Scientist: The target is the CRISPR-associated protein Cas8a1/Cst1, subtype I-B/TNEAP, from Thermoanaerobacter sp. YS13.

Target sequence: MDEKWLWKMYFFGQELKKKFLSSKAENKITSLAYRLISALRIGDVNTFMNLIIRTYMSYNMEVPALFVSCINDRDNFCALGYSFVNGLLGTKKDEGVENSEEVVDNE

Starting minibinder: DESKEDKKEMIKIIKELFKKIKEAKKKAKEKPLSKKLQNIYNNMISLYDSITGGNDDDVEKIYKNMSPEDRIKLLKLIVAYQQFKKEYKKEQ

A model of the two together, with the target as the first chain:
Amino acid sequence: MDEKWLWKMYFFGQELKKKFLSSKAENKITSLAYRLISALRIGDVNTFMNLIIRTYMSYNMEVPALFVSCINDRDNFCALGYSFVNGLLGTKKDEGVENSEEVVDNE
Amino acid sequence: DESKEDKKEMIKIIKELFKKIKEAKKKAKEKPLSKKLQNIYNNMISLYDSITGGNDDDVEKIYKNMSPEDRIKLLKLIVAYQQFKKEYKKEQ
Repeated sequence: MDEKWLWKMYFFGQELKKKFLSSKAENKITSLAYRLISALRIGDVNTFMNLIIRTYMSYNMEVPALFVSCINDRDNFCALGYSFVNGLLGTKKDEGVENSEEVVDNE
Repeated sequence: DESKEDKKEMIKIIKELFKKIKEAKKKAKEKPLSKKLQNIYNNMISLYDSITGGNDDDVEKIYKNMSPEDRIKLLKLIVAYQQFKKEYKKEQ
């Protein structure tokens, strides 16, 4: 699995969190995260995907293309999905996230 | 299991998406597309036709009858439309 995909999914989760906060919908963050985790726990790709589509489209956000790769790769689906959820829930600095090797490799 | 409200929201989203794709088809007829934009367009239309079967009049029926594979195609179609919109705007 490409480590850059994990960081991108975490970043996308953070960006969605920012959208919820700017829309004064902070109370929806935990309920969405719970629903996503429930789908990930049982490998329910369809429920996970529907949640992503509805959320992004209702906020008029661009759906990241990486979600297509995520749902096509069964071995990595859960890891990438949980990374997205961690970004959505994450409010604190993660020392591992600040490691710049993956960021330098992004050009 | 999808709630009644969630299902209505998805149907609304799909209806709006199909409307936007039909508008994109009209734009594609008005002038030649670049090779890059044509490739994006062709992929988008292929996904759209596969999902609709050539008829998008009854989105609720289309959504109810979607297999798991068709729902993956829906995500791909959303992403393909977003790529088309971005590239079209960039080339203006």

Colleague: Every structure and binding outcome here is a prediction, computed rather than measured.

Scientist: In the binder's fourth helix, I78 rests on target I53 and V63, and K86 forms a salt bridge with target E62. Does I78K with K86R leave binding unchanged?

Colleague: No, predicted binding drops sharply, and no reliable pose emerges. Arginine keeps the charge at 86, so I suspect the lysine, a charge placed against hydrophobic residues, though the swaps aren't separated.

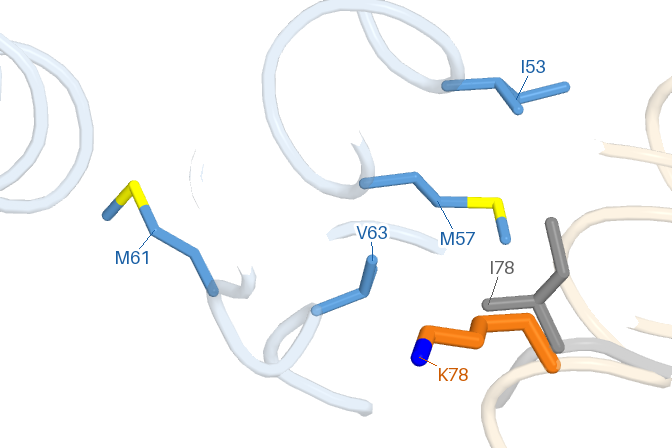
Binder I78K near target I53, M57, M61 and V63, with the old side chain gray, the new one orange and target residues blue. Each close-up shows one of several predicted models, with close polar atoms joined by dashes; only those that persist from model to model count as bonds in the text.

Scientist: Binder I13, in the first helix, touches target R54 and M57, while binder V79 touches target A65 and V68. What happens with I13M and V79E?

Colleague: Modelled binding gets much weaker, with no dependable placement. Glutamate probably suits that nonpolar patch poorly, but methionine may contribute.

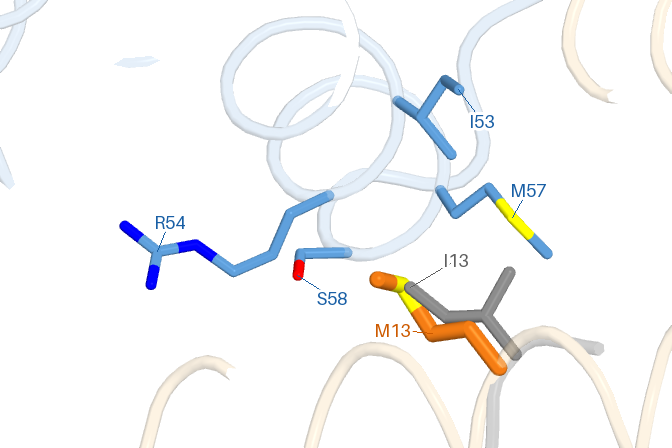
Binder I13M beside target I53, R54, M57 and S58.

Scientist: How does I13Y alone, at that same R54 and M57 contact, alter recognition of the target?

Colleague: Predicted recognition worsens greatly. Tyrosine keeps target M57 and reaches S58, but leaves R54. The site seems to prefer isoleucine's compact, branched shape.

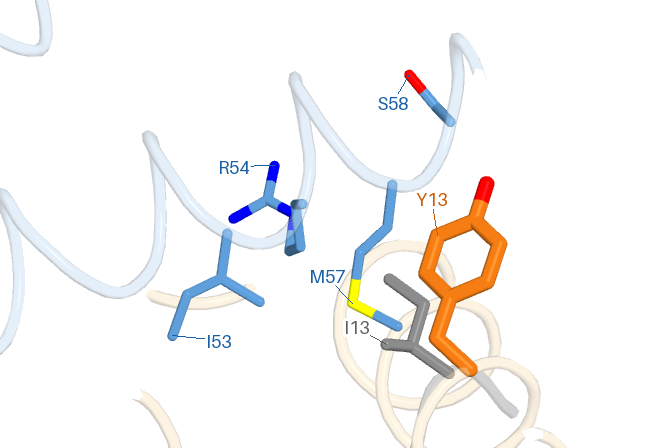
Binder I13Y beside target I53, R54, M57 and S58.

Scientist: Binder L75 sits against target M49, I53, F67 and V68. Binder Q82 touches target E62 and hydrogen-bonds to the V63 backbone, with binder K86 also on E62. With L75M, Q82R and K86Y, would binding get stronger?

Colleague: No, it's expected to weaken severely, and the pose becomes uncertain. Tyrosine cannot form the salt bridge, and arginine may not preserve the hydrogen bond, but any of the swaps could matter.

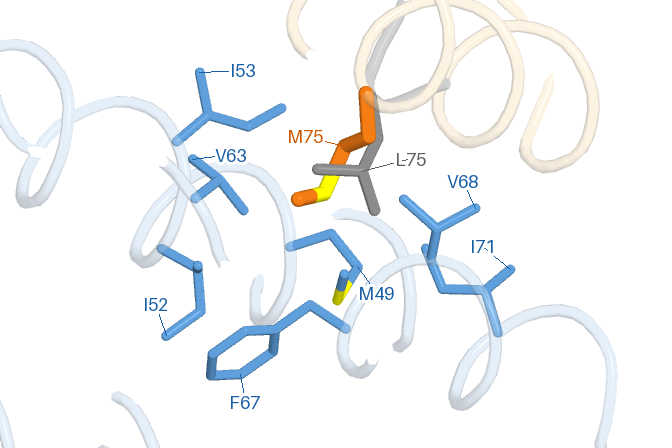
Binder L75M among target M49, I53, F67 and V68.

Scientist: Do I13L, K20E and I78F leave binding unchanged? Binder I13 and I78 meet the target around R54 and I53, while binder K20 has no lasting contact.

Colleague: No, computed binding falls steeply, without a trustworthy pose. Both interface positions stay hydrophobic, so shape may matter, though the charge reversal clouds that reading.

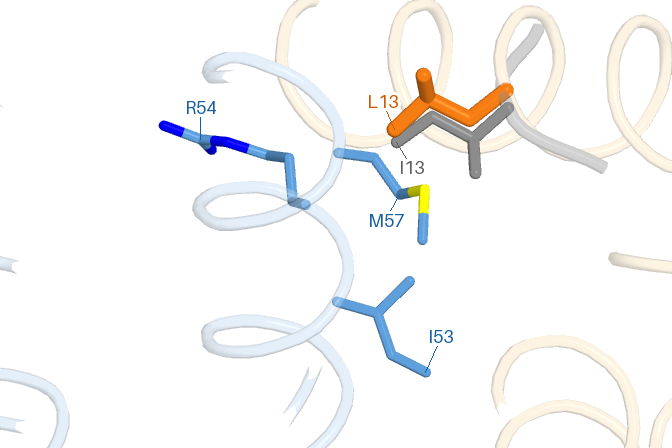
Binder I13L beside target I53, R54 and M57.

Scientist: What happens with I13S and Q82Y, replacing the binder's contacts with target R54 and M57, and with E62 and V63?

Colleague: Predicted binding is far weaker, and the model can't settle on an arrangement. Serine offers little hydrophobic surface and tyrosine lacks glutamine's amide, so either could be responsible.

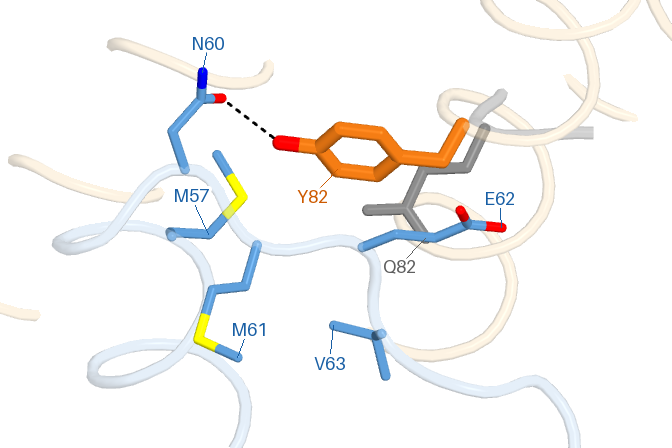
Binder Q82Y near target M57, E62 and V63.

Scientist: Binder D6 forms salt bridges with target R35 and R54, and binder R71 grazes target N46 and N50. How do D6E and R71K alter recognition?

Colleague: Modelled recognition improves, so both enter the parent sequence. Binder E6 keeps both bridges, K71 settles against target N46, and binder E2 gains a bridge to R54. Binder K86 loses its packing on target E62 but keeps the bridge. Glutamate's longer reach may help, though the swaps share the credit.

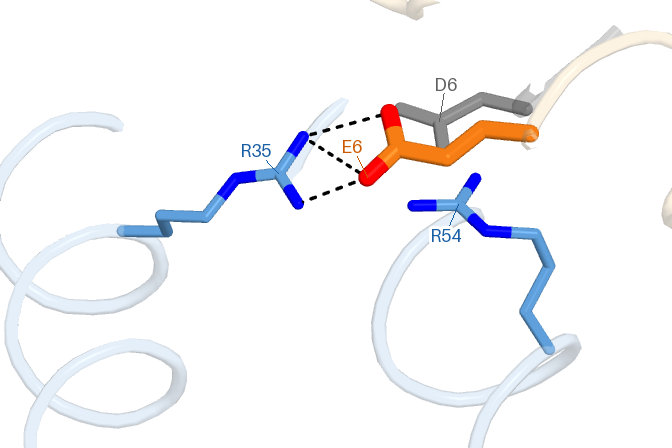
Binder D6E with target R35 and R54.

Scientist: Binder I78 and V79 cover target I53, V63, A65 and V68. If the binder carried I78W and V79L, would binding strengthen?

Colleague: No, it's predicted to stay about the same, so the parent sequence stands. Tryptophan touches target M57, N60, M61 and V63 and hydrogen-bonds to the M61 backbone, while leucine keeps only A65. However, binder L75 loses target F67 and V68, and binder Q82 loses its backbone bond. Gains and losses seem to cancel.

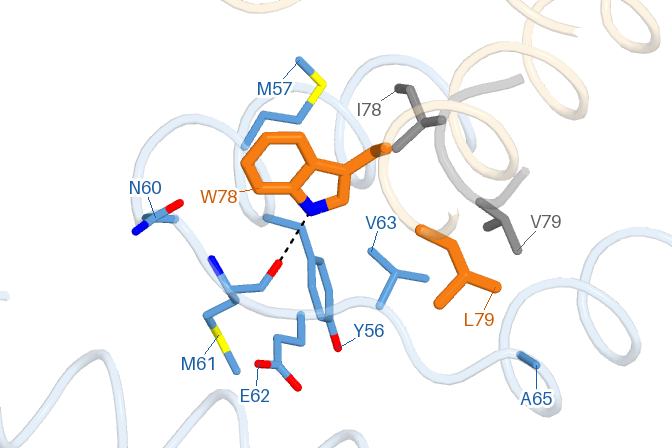
Binder I78W and V79L near target M57, N60, M61, V63 and A65.

Scientist: Binder E2, in the opening loop, pairs with target R54, and binder K86 with target E62. Do E2L and K86E leave binding unchanged?

Colleague: No, expected binding plunges, with no credible pose. Both salt bridges become impossible, and glutamate at 86 probably repels E62.

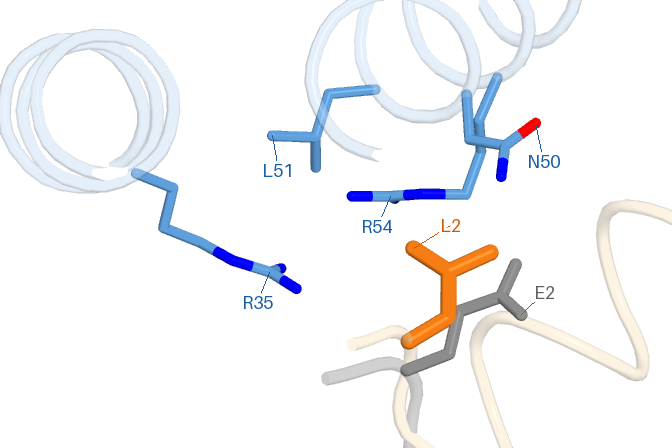
Binder E2L near target R35, N50 and R54.

Scientist: Binder P68, in the fourth helix, just brushes target N46. What happens with P68T?

Colleague: Predicted binding improves, and T68 joins the parent sequence. Threonine lies against target V45, and binder K71 switches from packing on target N46 to hydrogen-bonding with it. Threonine's methyl group plausibly suits the valine, and removing proline may let the helix adjust.

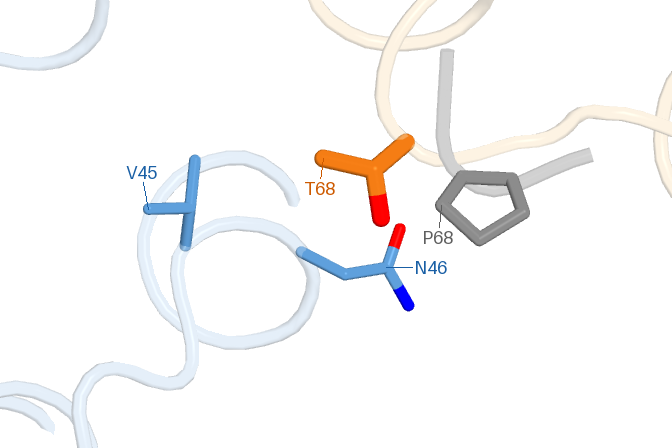
Binder P68T beside target V45 and N46.

Scientist: Binder E6 bridges target R35 and R54, binder Y63 in the third helix skims target N50, and binder L75 fills the patch around target M49 and I53. How do E6R, Y63V and L75E alter recognition?

Colleague: Computed recognition deteriorates badly, leaving no reliable pose. An arginine facing arginines and a glutamate facing hydrophobic residues are both likely culprits.

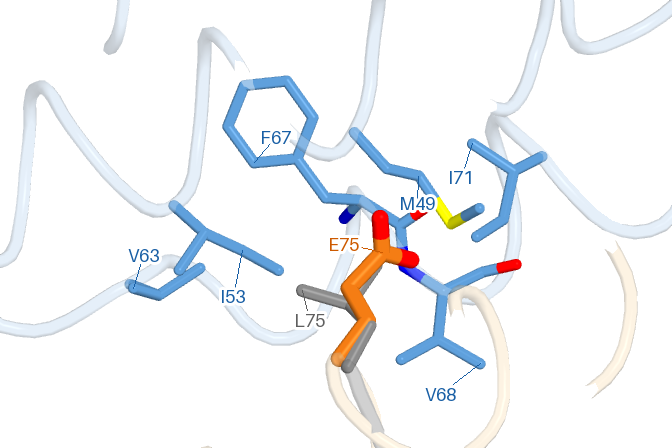
Binder L75E, laid onto the earlier design's pose, among target M49, I53, F67 and V68.

Scientist: Binder L74 leans on target I53. Would L74H make binding stronger?

Colleague: No, the prediction is much weaker. Histidine still touches I53, binder K71 trades its hydrogen bond to target N46 for packing, and binder I78 gains target M57. Those shifts hardly explain so large a drop; perhaps a polar ring is unwelcome there.

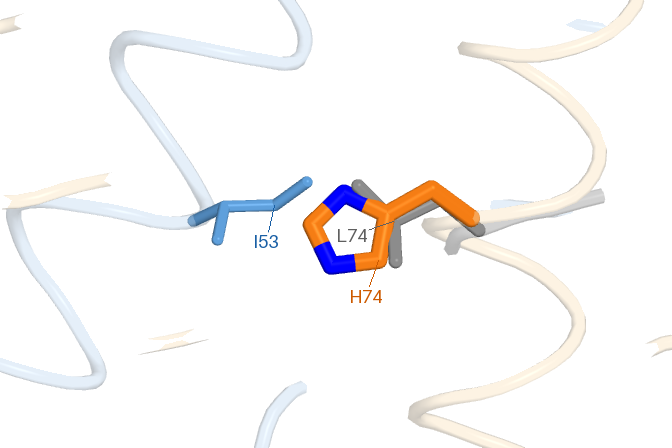
Binder L74H against target I53.

Scientist: Neither binder D1 nor K8 holds a lasting target contact. Do D1N and K8E leave binding unchanged?

Colleague: Yes, essentially unchanged in the model, and neither is kept. Asparagine only grazes target R35 and T47, and glutamate finds no steady partner, so both seem peripheral.

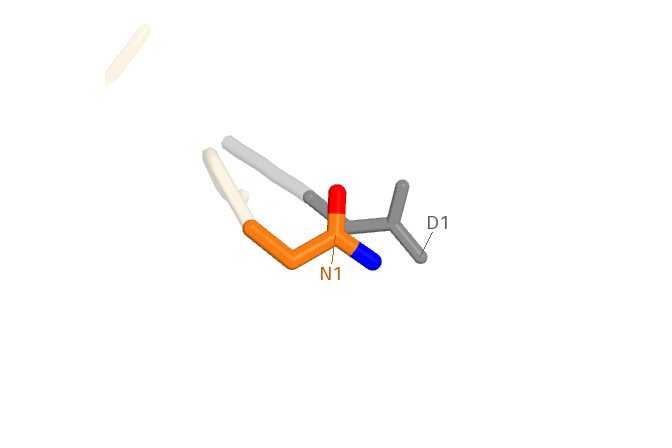
Binder D1N, with no target residue close enough to draw.

Scientist: What happens with Y63R and L75M? Binder Y63 brushes target N50, and binder L75 touches target M49, I53, F67, V68 and I71.

Colleague: Predicted binding gets weaker. Arginine has no stable contact, and methionine exchanges target V68 and I71 for I52 and V63. Binder K71 also loses its hydrogen bond to target N46. The methionine may sit less well, but its effect isn't isolated.

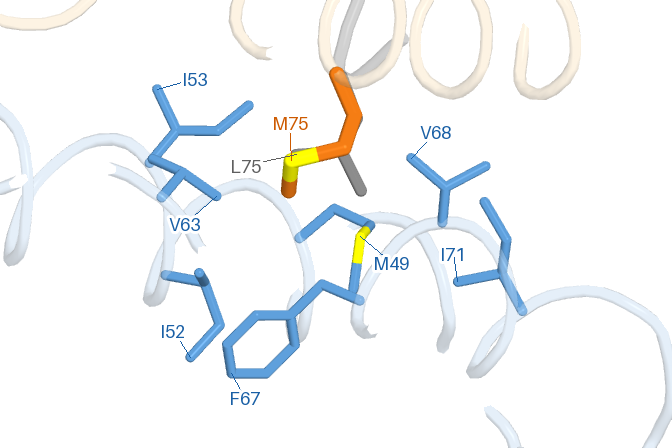
Binder L75M among target M49, I52, I53, V63, F67, V68 and I71.

Scientist: How do L75Y, A80L and Q92N alter recognition? Binder L75 occupies that same hydrophobic patch, while binder A80 and Q92 have no steady target contact.

Colleague: Modelled recognition improves, and all three enter the parent sequence. Tyrosine packs against target N46, M49, N50, I53 and I71, and hydrogen-bonds to N50 and the N46 backbone. Binder E2 also bonds to N50 and binder I13 reaches I53, although binder L74 leaves I53 and K71 returns to packing on N46. A ring with a polar tip seems suited to this partly polar site. The other new residues stay clear of the target, but could help indirectly.

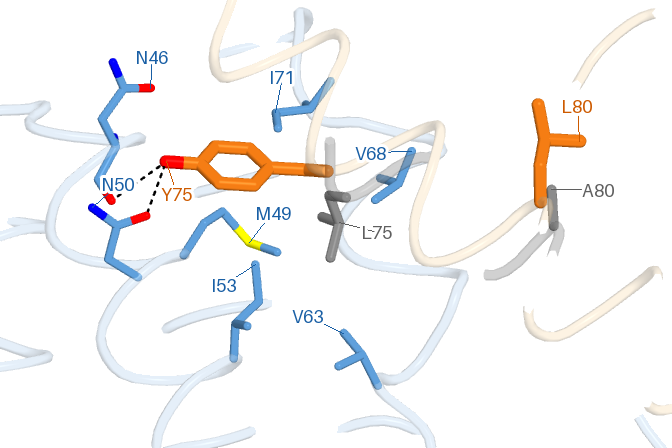
Binder L75Y and A80L, with target N46, M49, N50, I53 and I71.

Scientist: Binder Y63 now hydrogen-bonds to target N50, and binder I78 rests on target I53. Would Y63S and I78Y strengthen binding?

Colleague: No, it's predicted to weaken drastically, with no convincing pose. Serine is probably too short to reach N50. Bulk alone is a doubtful explanation at 78, since tryptophan is tolerated in an earlier step.

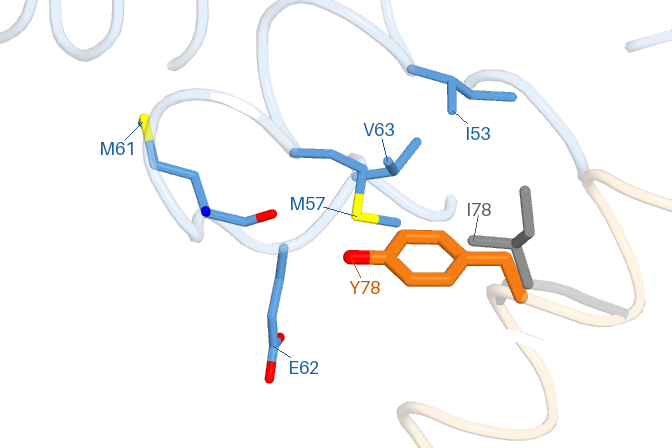
Binder I78Y, laid onto the earlier design's pose, near target I53, M57 and V63.

Scientist: Binder E6 bridges target R35 and R54, binder E9 lies against R54, and binder K76 skims target V68, I71 and N72. Do E6V, E9S and K76I leave binding unchanged?

Colleague: No, computed binding goes down. Valine touches target N50, serine stays on R54, and isoleucine barely reaches V68. The bridges from binder positions 2 and 6 disappear. Binder E5 takes up both arginines, apparently without fully compensating.

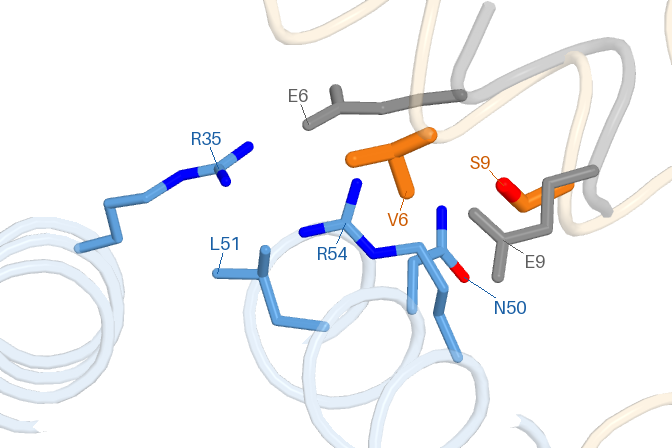
Binder E6V and E9S near target R35, N50 and R54.

Scientist: Which design comes out best?

Colleague: The one carrying D6E, P68T, R71K, L75Y, A80L and Q92N, with a confidently modelled interface and far better predicted binding than the start.

Final sequence: DESKEEKKEMIKIIKELFKKIKEAKKKAKEKPLSKKLQNIYNNMISLYDSITGGNDDDVEKIYKNMSTEDKIKLYKLIVLYQQFKKEYKKEN

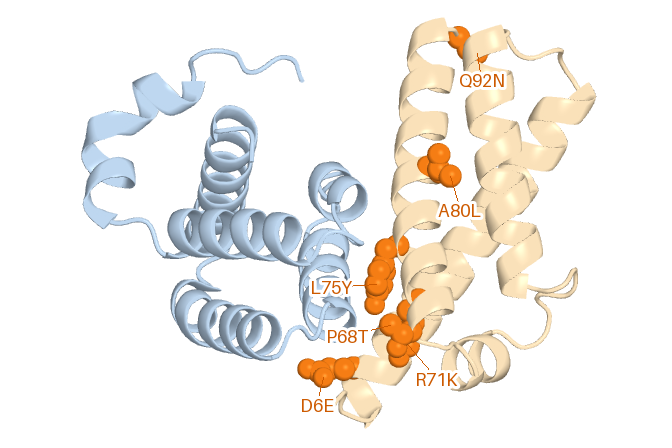
The final complex, with the target pale blue, the binder pale orange and side chains that differ from the start as orange spheres.

Scientist: So what does this target want from a binder?

Colleague: The predictions favor a hydrophobic center, with binder I13, M10, I78 and V79 covering target I53, M57, A65 and V68, and leucine rather than histidine at binder 74. Tyrosine at binder 75 links that center to target N46 and N50, supported by binder Y63 and K71, with threonine preferred to proline at binder 68.

Around it, they favor complementary partners: glutamates at binder 2 and 6 for target R35 and R54, glutamine at 82 for the target V63 backbone, and lysine at 86 for target E62. They argue against replacing binder I13, putting charges on the hydrophobic patch, or reversing the salt-bridging charges, though much of that evidence comes from combined swaps.